The target was the putative catalytic core domain-containing protein of the NTP pyrophosphohydrolase MazG, from Candidatus Nomurabacteria.

Target sequence: MKTIKEWQKEFKEACEKRFPDSKQWTDQDRLLSVVRQLADVSGGVQKELGIYHPNPKNKTYDDPNHRLAALIAEAFILVEKRNFDLEIELQKVLDFYIKNKPLW

Starting minibinder: RPSRYAFVDEDNEGLSDEELQEVHADSNNALIRTLGPDTPAGRAELRALRAMLRSFLPGLVPGNRVYAEDFIRLIERALA

The two are predicted to dock like this:
């Protein structure tokens, strides 16, 4: 089983090997790619709900769970590029969700 | 032949540049629909997204700039 850190490194290394030009990508390039994957997830979910009928050549929507994994992979690449401890930040987010307060 | 776009998903390998443009438009129009161009709040979100994309353009590699410019045009059509 891979750790989060191993996934981050492996995705970044594999992406750079498959797409060498991606070594030149700025944060804006990577953020745009994250948005692209989100758009694909949105299209797939809307297709499943029956409210969107895509171009038959568009196979991106066949598996929205795979697109969601691709979105996460893009985010992991950005995290690895930005060189911070994702597990620490994930724990802070979880702590916020766990810490319930009365609405008043 | 090599794609003009900076990245091609495995699901779309072998597609021409014209076919990739159509696939991108499908996905981006789905996201635009999700944001809700027929509501004041959704239109505000689309204007914000357009502004963000415009601000990204100088820093993007050419293939991503093409993608972003196409996306901006779709937003402009939705806001028209």

Every structure and effect reported here came from computation, with nothing measured.

## Mutant 1: N28Y

What N28Y did to predicted binding was weaken it, so the starting design remained the parent. Asn28, in binder helix 1, had only grazed target Ala39, and tyrosine merely brushed Ala39 and Arg36. Binder Ser27 lost its packing on target Asp40, as did binder Leu60 and Tyr67 on target Leu32, suggesting that the ring disturbed the fit.

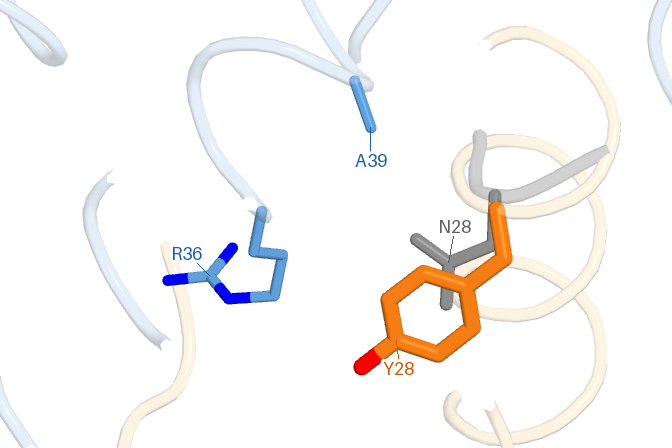
N28Y beside target Arg36 and Ala39, with the old side chain gray, the new one orange and target residues blue. These views use one predicted model apiece and draw its polar contacts as dashes; the text goes by what most predictions agree on, which may be fewer bonds.

## Mutant 2: N12D/F56K

By the model's reckoning, N12D/F56K was a far weaker binder than the parent, and it was dropped. It could not be placed reliably on the target. The binder's loop residue Asn12 had been marginal, whereas Phe56 in helix 2 had packed against target Gln28 and Leu31. Putting a charge on that partly hydrophobic patch was a plausible, untested cause.

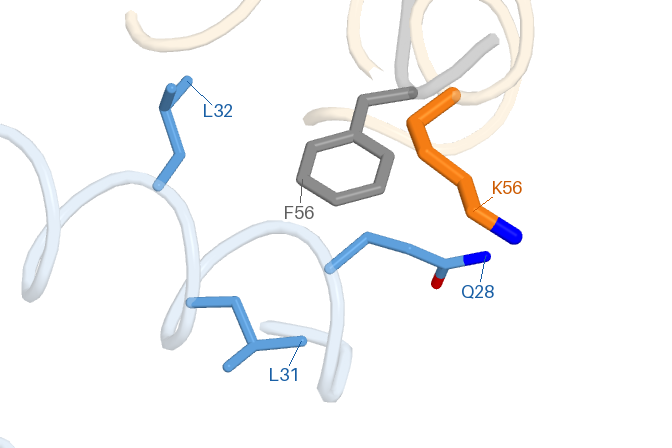
F56K with target Gln28, Leu31 and Leu32.

## Mutant 3: N12Q

N12Q stabilized the modelled complex and became the parent. Asn12 had skimmed target Lys59 and Thr60, and the longer glutamine still only skimmed Thr60. The gains lay elsewhere: binder Asp11 now packed on target Thr60, and binder Leu31 on target Leu38. The benefit was probably indirect.

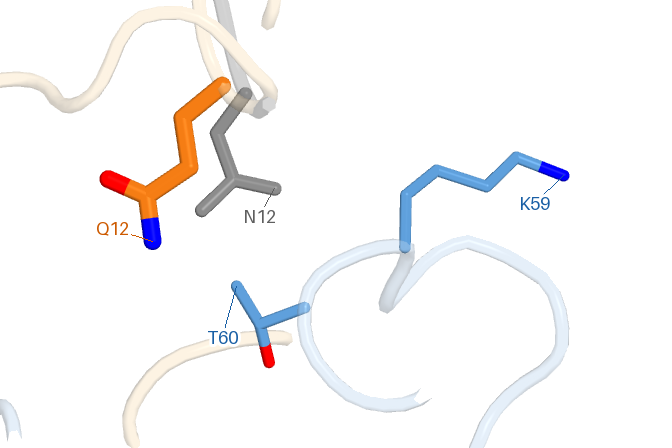
N12Q with target Lys59 and Thr60.

## Mutant 4: F56L/L60V

F56L/L60V was a drop, predicted to bind the target worse. Binder Leu56 kept target Gln28 but traded Leu31 for Leu32, while Val60, in the following loop, retained its predecessor's partners, Gln28, Asp29 and Leu32. Despite hydrogen bonds gained elsewhere, binder Glu22 and Val23 lost hold of target Lys57. The smaller side chains may have filled the patch less well.

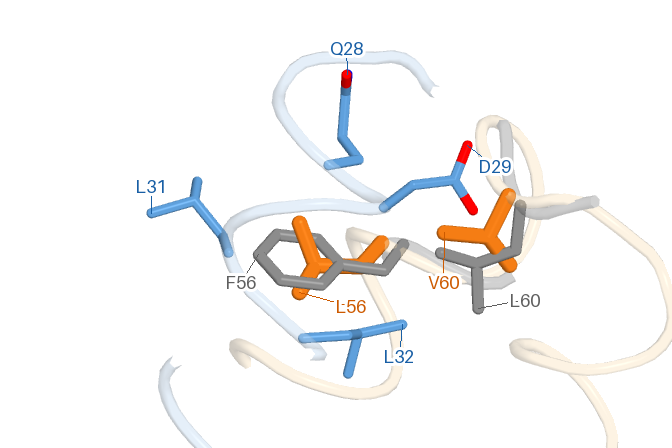
F56L/L60V with target Gln28, Asp29, Leu31 and Leu32.

## Mutant 5: A6N/Q12D

A6N/Q12D basically left predicted binding as it was, and the parent stayed. In the binder's opening loop, Asn6 rested on target Trp25 as alanine had. Asp12 exchanged glutamine's faint contact with target Thr60 for a salt bridge to Arg36, without net benefit. Tolerance of aspartate here pointed further toward F56K as the trouble in mutant 2.

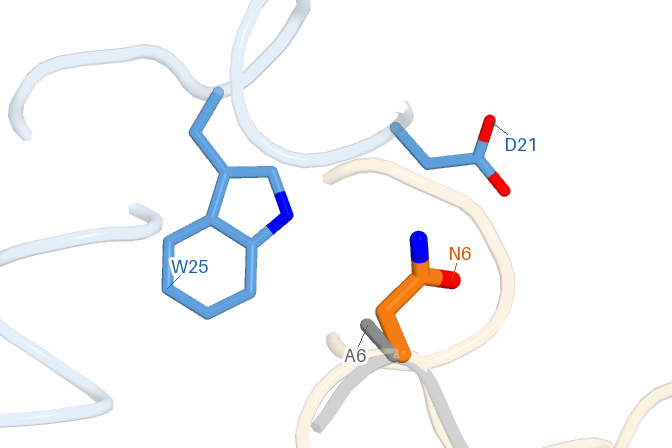
A6N with target Asp21 and Trp25.

## Mutant 6: D11W/E19K

D11W/E19K weakened computed binding and was set aside. The binder's loop residue Asp11 had formed a salt bridge with target Arg67, and Glu19 in helix 1 another with Lys57. Trp11 packed on target Asn58 and Lys59 instead, while Lys19 found no lasting partner. Removing acids from this basic stretch of the target probably cost more than the ring returned.

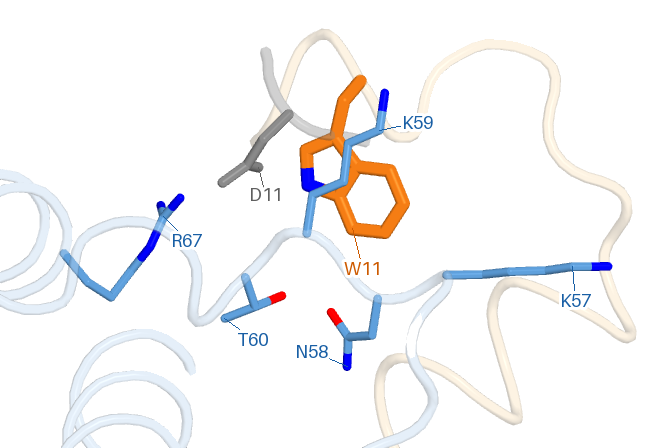
D11W with target Lys57, Asn58, Lys59, Thr60 and Arg67.

## Mutant 7: D9I/N64K

The model rated D9I/N64K a far weaker binder than the parent, which was retained. The binder's loop residue Asp9 had paired with target Arg67 and hydrogen-bonded to Gln37; isoleucine only packed on Arg36. In helix 3, Lys64 lay against target Trp25, Asp29, Leu32 and Ser33 but lost asparagine's hydrogen bond to Asp29. Binder Ala6 and Phe7 also came off target Trp25. Either mutation could have been responsible.

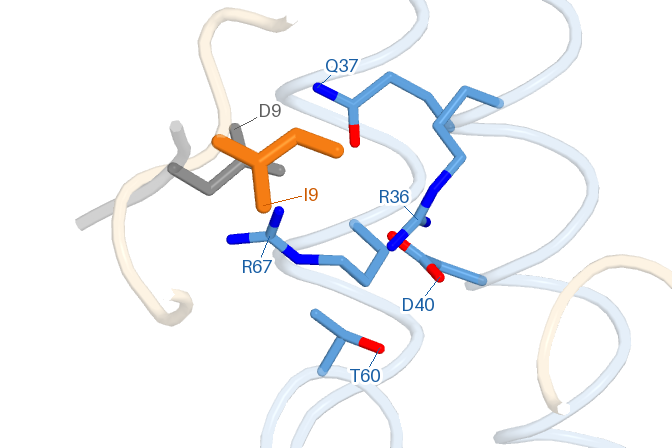
D9I with target Arg36, Gln37, Asp40, Thr60 and Arg67.

## Mutant 8: H24Y/G59R

H24Y/G59R stabilized the predicted complex and was carried forward. In binder helix 1, Tyr24 packed on target Arg36, which histidine had scarcely reached. In helix 2, Arg59 preserved glycine's backbone hydrogen bond to target Thr26 and added packing on Gln28. Both seemed to extend the interface without sacrificing existing contacts, though their shares were not separated.

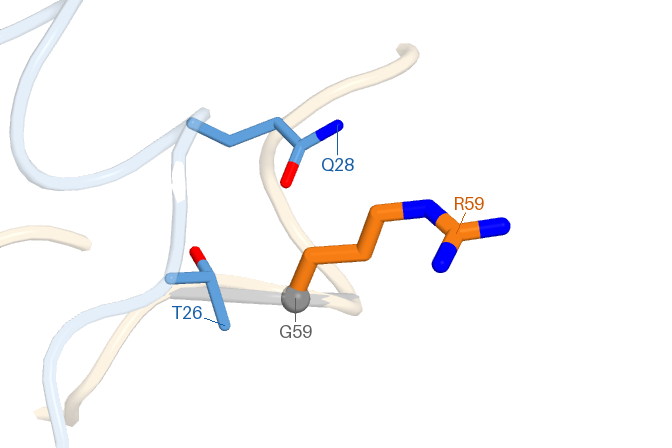
G59R with target Thr26 and Gln28.

## Mutant 9: F7L/L31I

F7L/L31I was dropped, with worse binding expected. The binder's loop residue Phe7 had spanned target Phe19, Trp25 and Arg36, whereas leucine reached only Trp25. Ile31 in helix 1 kept leucine's partners, target Leu38 and Ala39. Losing the broad aromatic face was the more visible explanation, although some binder contacts with target Lys57 also disappeared.

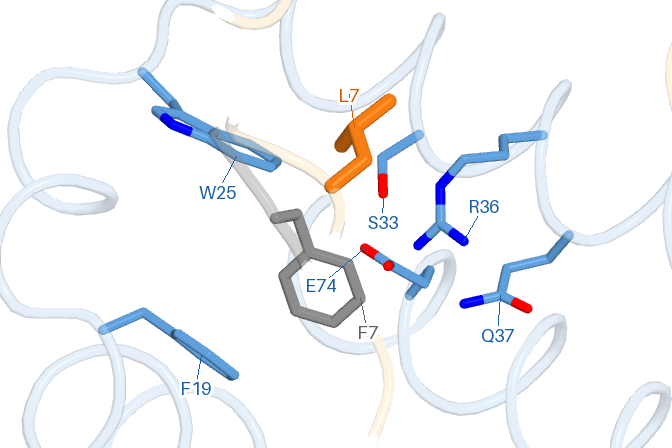
F7L with target Phe19, Trp25, Ser33, Arg36, Gln37 and Glu74.

## Mutant 10: V23S/G63A

What V23S/G63A did was boost predicted binding, making it the new parent. Val23 in binder helix 1 had packed on target Lys57 and Asn58; serine hydrogen-bonded to Asn58 and Tyr61, plausibly a better match for that polar loop. Binder Gln12 gained a hydrogen bond to target Thr60, while binder Asp26 lost some of its own. Position 63 in helix 3 made no persistent target contact as either residue.

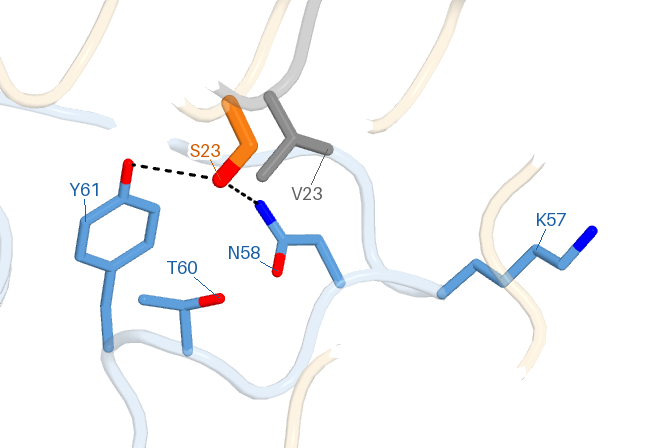
V23S with target Lys57, Asn58, Thr60 and Tyr61.

## Mutant 11: R33N

R33N left modelled binding about where it was and was not adopted. Arg33 in binder helix 1 had hydrogen-bonded to target Gln46, which the shorter asparagine hardly reached. Binder Thr34 lost its bond to Gln46 too, so these bonds apparently contributed little.

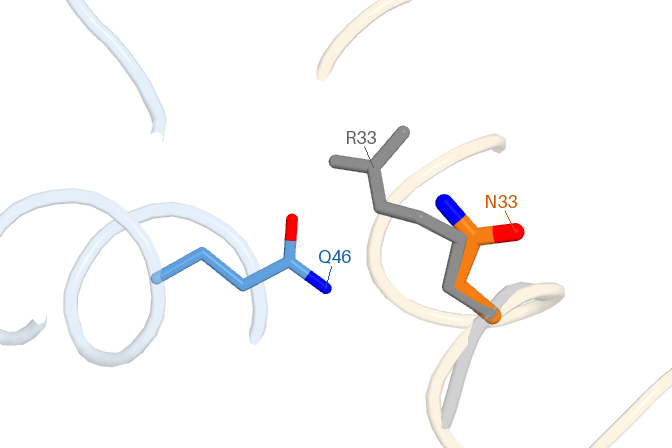
R33N with target Gln46.

## Mutant 12: A68V

By the model's reckoning, A68V bound far more weakly than the parent, and it was discarded. Ala68 in binder helix 3 had sat just within reach of target Leu32. Valine packed against it, as did binder Asn64, so the contacts did not explain the loss. A β-branched side chain may have crowded the site or strained the helix.

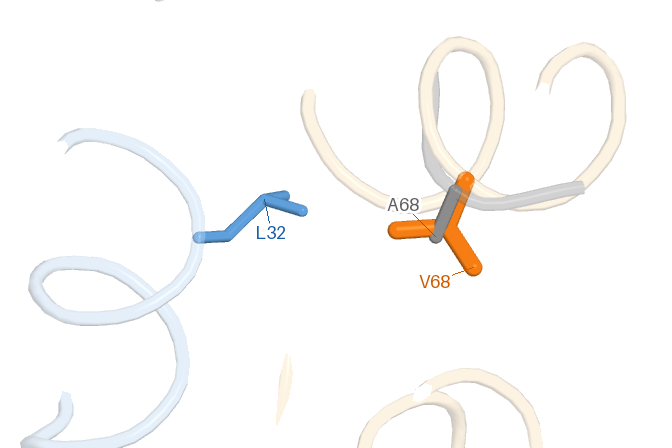
A68V with target Leu32.

## Mutant 13: S23A

S23A destabilized the computed complex, so serine stayed. Without the hydroxyl, binder position 23 lost its hydrogen bonds to target Asn58 and Tyr61, and binder Asp26 lost its bond to target Tyr52. Small size alone was apparently insufficient.

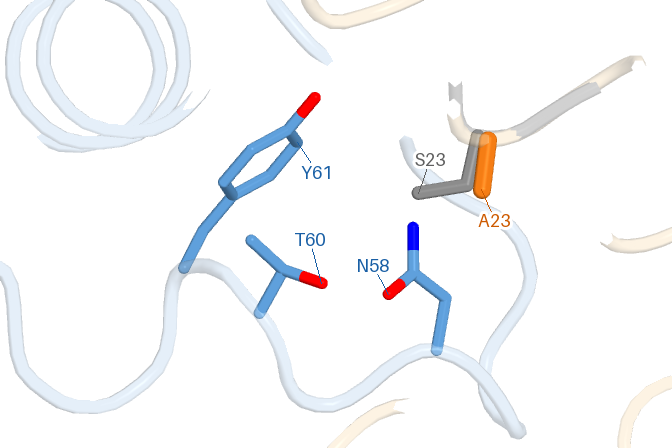
S23A with target Asn58, Thr60 and Tyr61.

## Mutant 14: R33H/A68L

R33H/A68L was another drop, predicted to bind far worse. Binder His33 gave up arginine's bond to target Gln46, and Leu68 pressed against target Leu32, which alanine had only grazed. Since R33N had been tolerated and A68V had not, bulk at position 68 was the likelier cause.

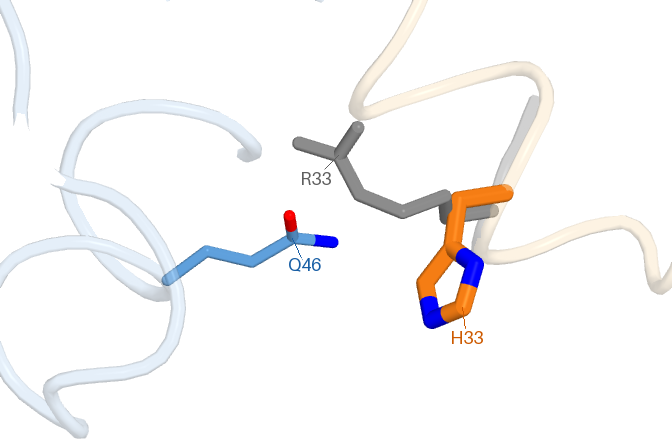
R33H with target Gln46.

## Mutant 15: S23V

S23V sharply reduced predicted binding and was rejected. No dependable binding arrangement emerged, and valine had no hydroxyl to offer target Asn58 and Tyr61. Because this reversion kept Ala63, it supported serine as the useful half of mutant 10. The severity was unexplained, since earlier parents had accommodated Val23.

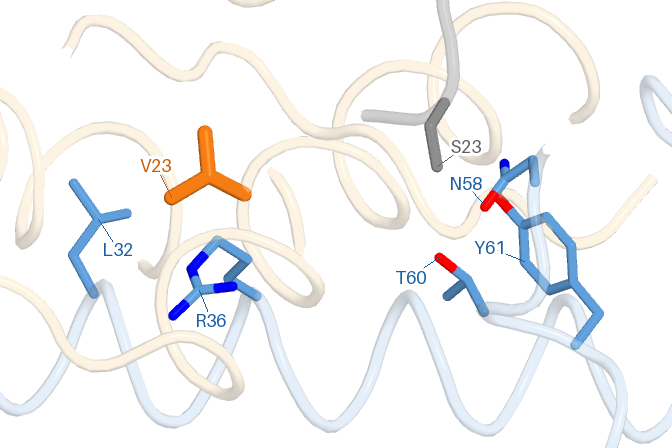
S23V laid onto the earlier design's pose, with target Leu32, Arg36, Asn58, Thr60 and Tyr61.

## Mutant 16: D9E/F56L

What D9E/F56L did to modelled binding was weaken it greatly, and the parent stood. Binder Glu9 kept target Gln37 and Arg67 but lost aspartate's salt bridge to Arg36, perhaps because of its extra length. Binder Leu56 held target Gln28 but, as in mutant 4, lost Leu31. The two effects could not be disentangled.

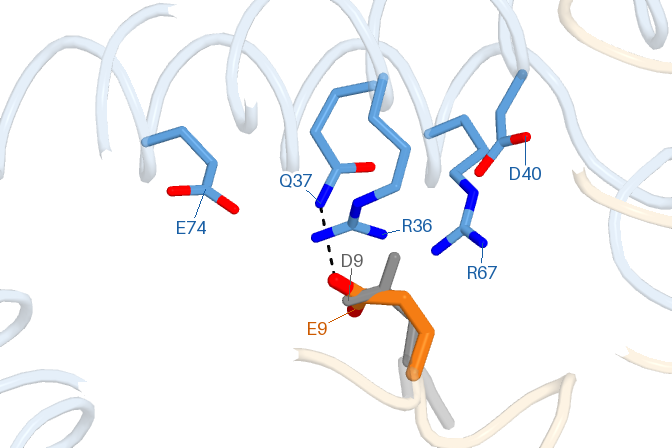
D9E with target Arg36, Gln37, Asp40, Arg67 and Glu74.

## Mutant 17: L31V

The model judged L31V a weaker binder than the parent, and it was not kept. Leu31 in binder helix 1 had packed on target Leu38 and Ala39. Valine touched only Ala39 and was presumably too short to cover this hydrophobic spot.

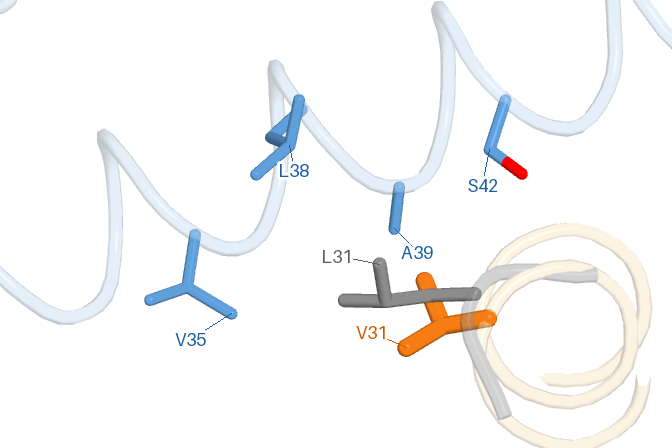
L31V with target Val35, Leu38, Ala39 and Ser42.

## Final design

Mutant 10 was the best overall, carrying N12Q/V23S/H24Y/G59R/G63A. It was predicted to bind far better than the starting design, with a confidently modelled interface.

Final sequence: RPSRYAFVDEDQEGLSDEELQESYADSNNALIRTLGPDTPAGRAELRALRAMLRSFLPRLVPANRVYAEDFIRLIERALA

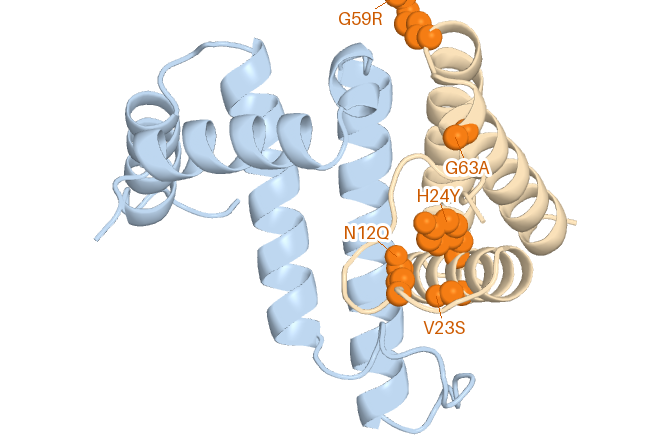
The whole final complex, with the target pale blue, the binder pale orange and side chains that differ from the start as orange spheres.

## What the target wanted

The predictions favored a small hydrogen-bonding side chain, serine, at binder position 23 facing target Asn58 and Tyr61, and leucine's reach at 31 toward target Leu38. Glutamine was preferred to asparagine at 12, and Tyr24 and Arg59 helped as a pair.

On evidence from double mutants, they also favored aromatic rings at binder 7, against target Phe19 and Trp25, and at 56, against target Gln28 and Leu31. The same caveat applied to binder Asp9, Asp11 and Glu19, which met the target's Arg36, Arg67 and Lys57, and to Leu60 and Asn64 near target Asp29. Binder Val61, Tyr67 and Phe71 added packing but were never varied, while the bonds from 33 and 34 to target Gln46 appeared dispensable.

The predictions argued against enlarging Ala68, placing tyrosine at 28, shortening Leu31 or removing the hydroxyl at 23, and more tentatively against losing those acids or aromatic rings.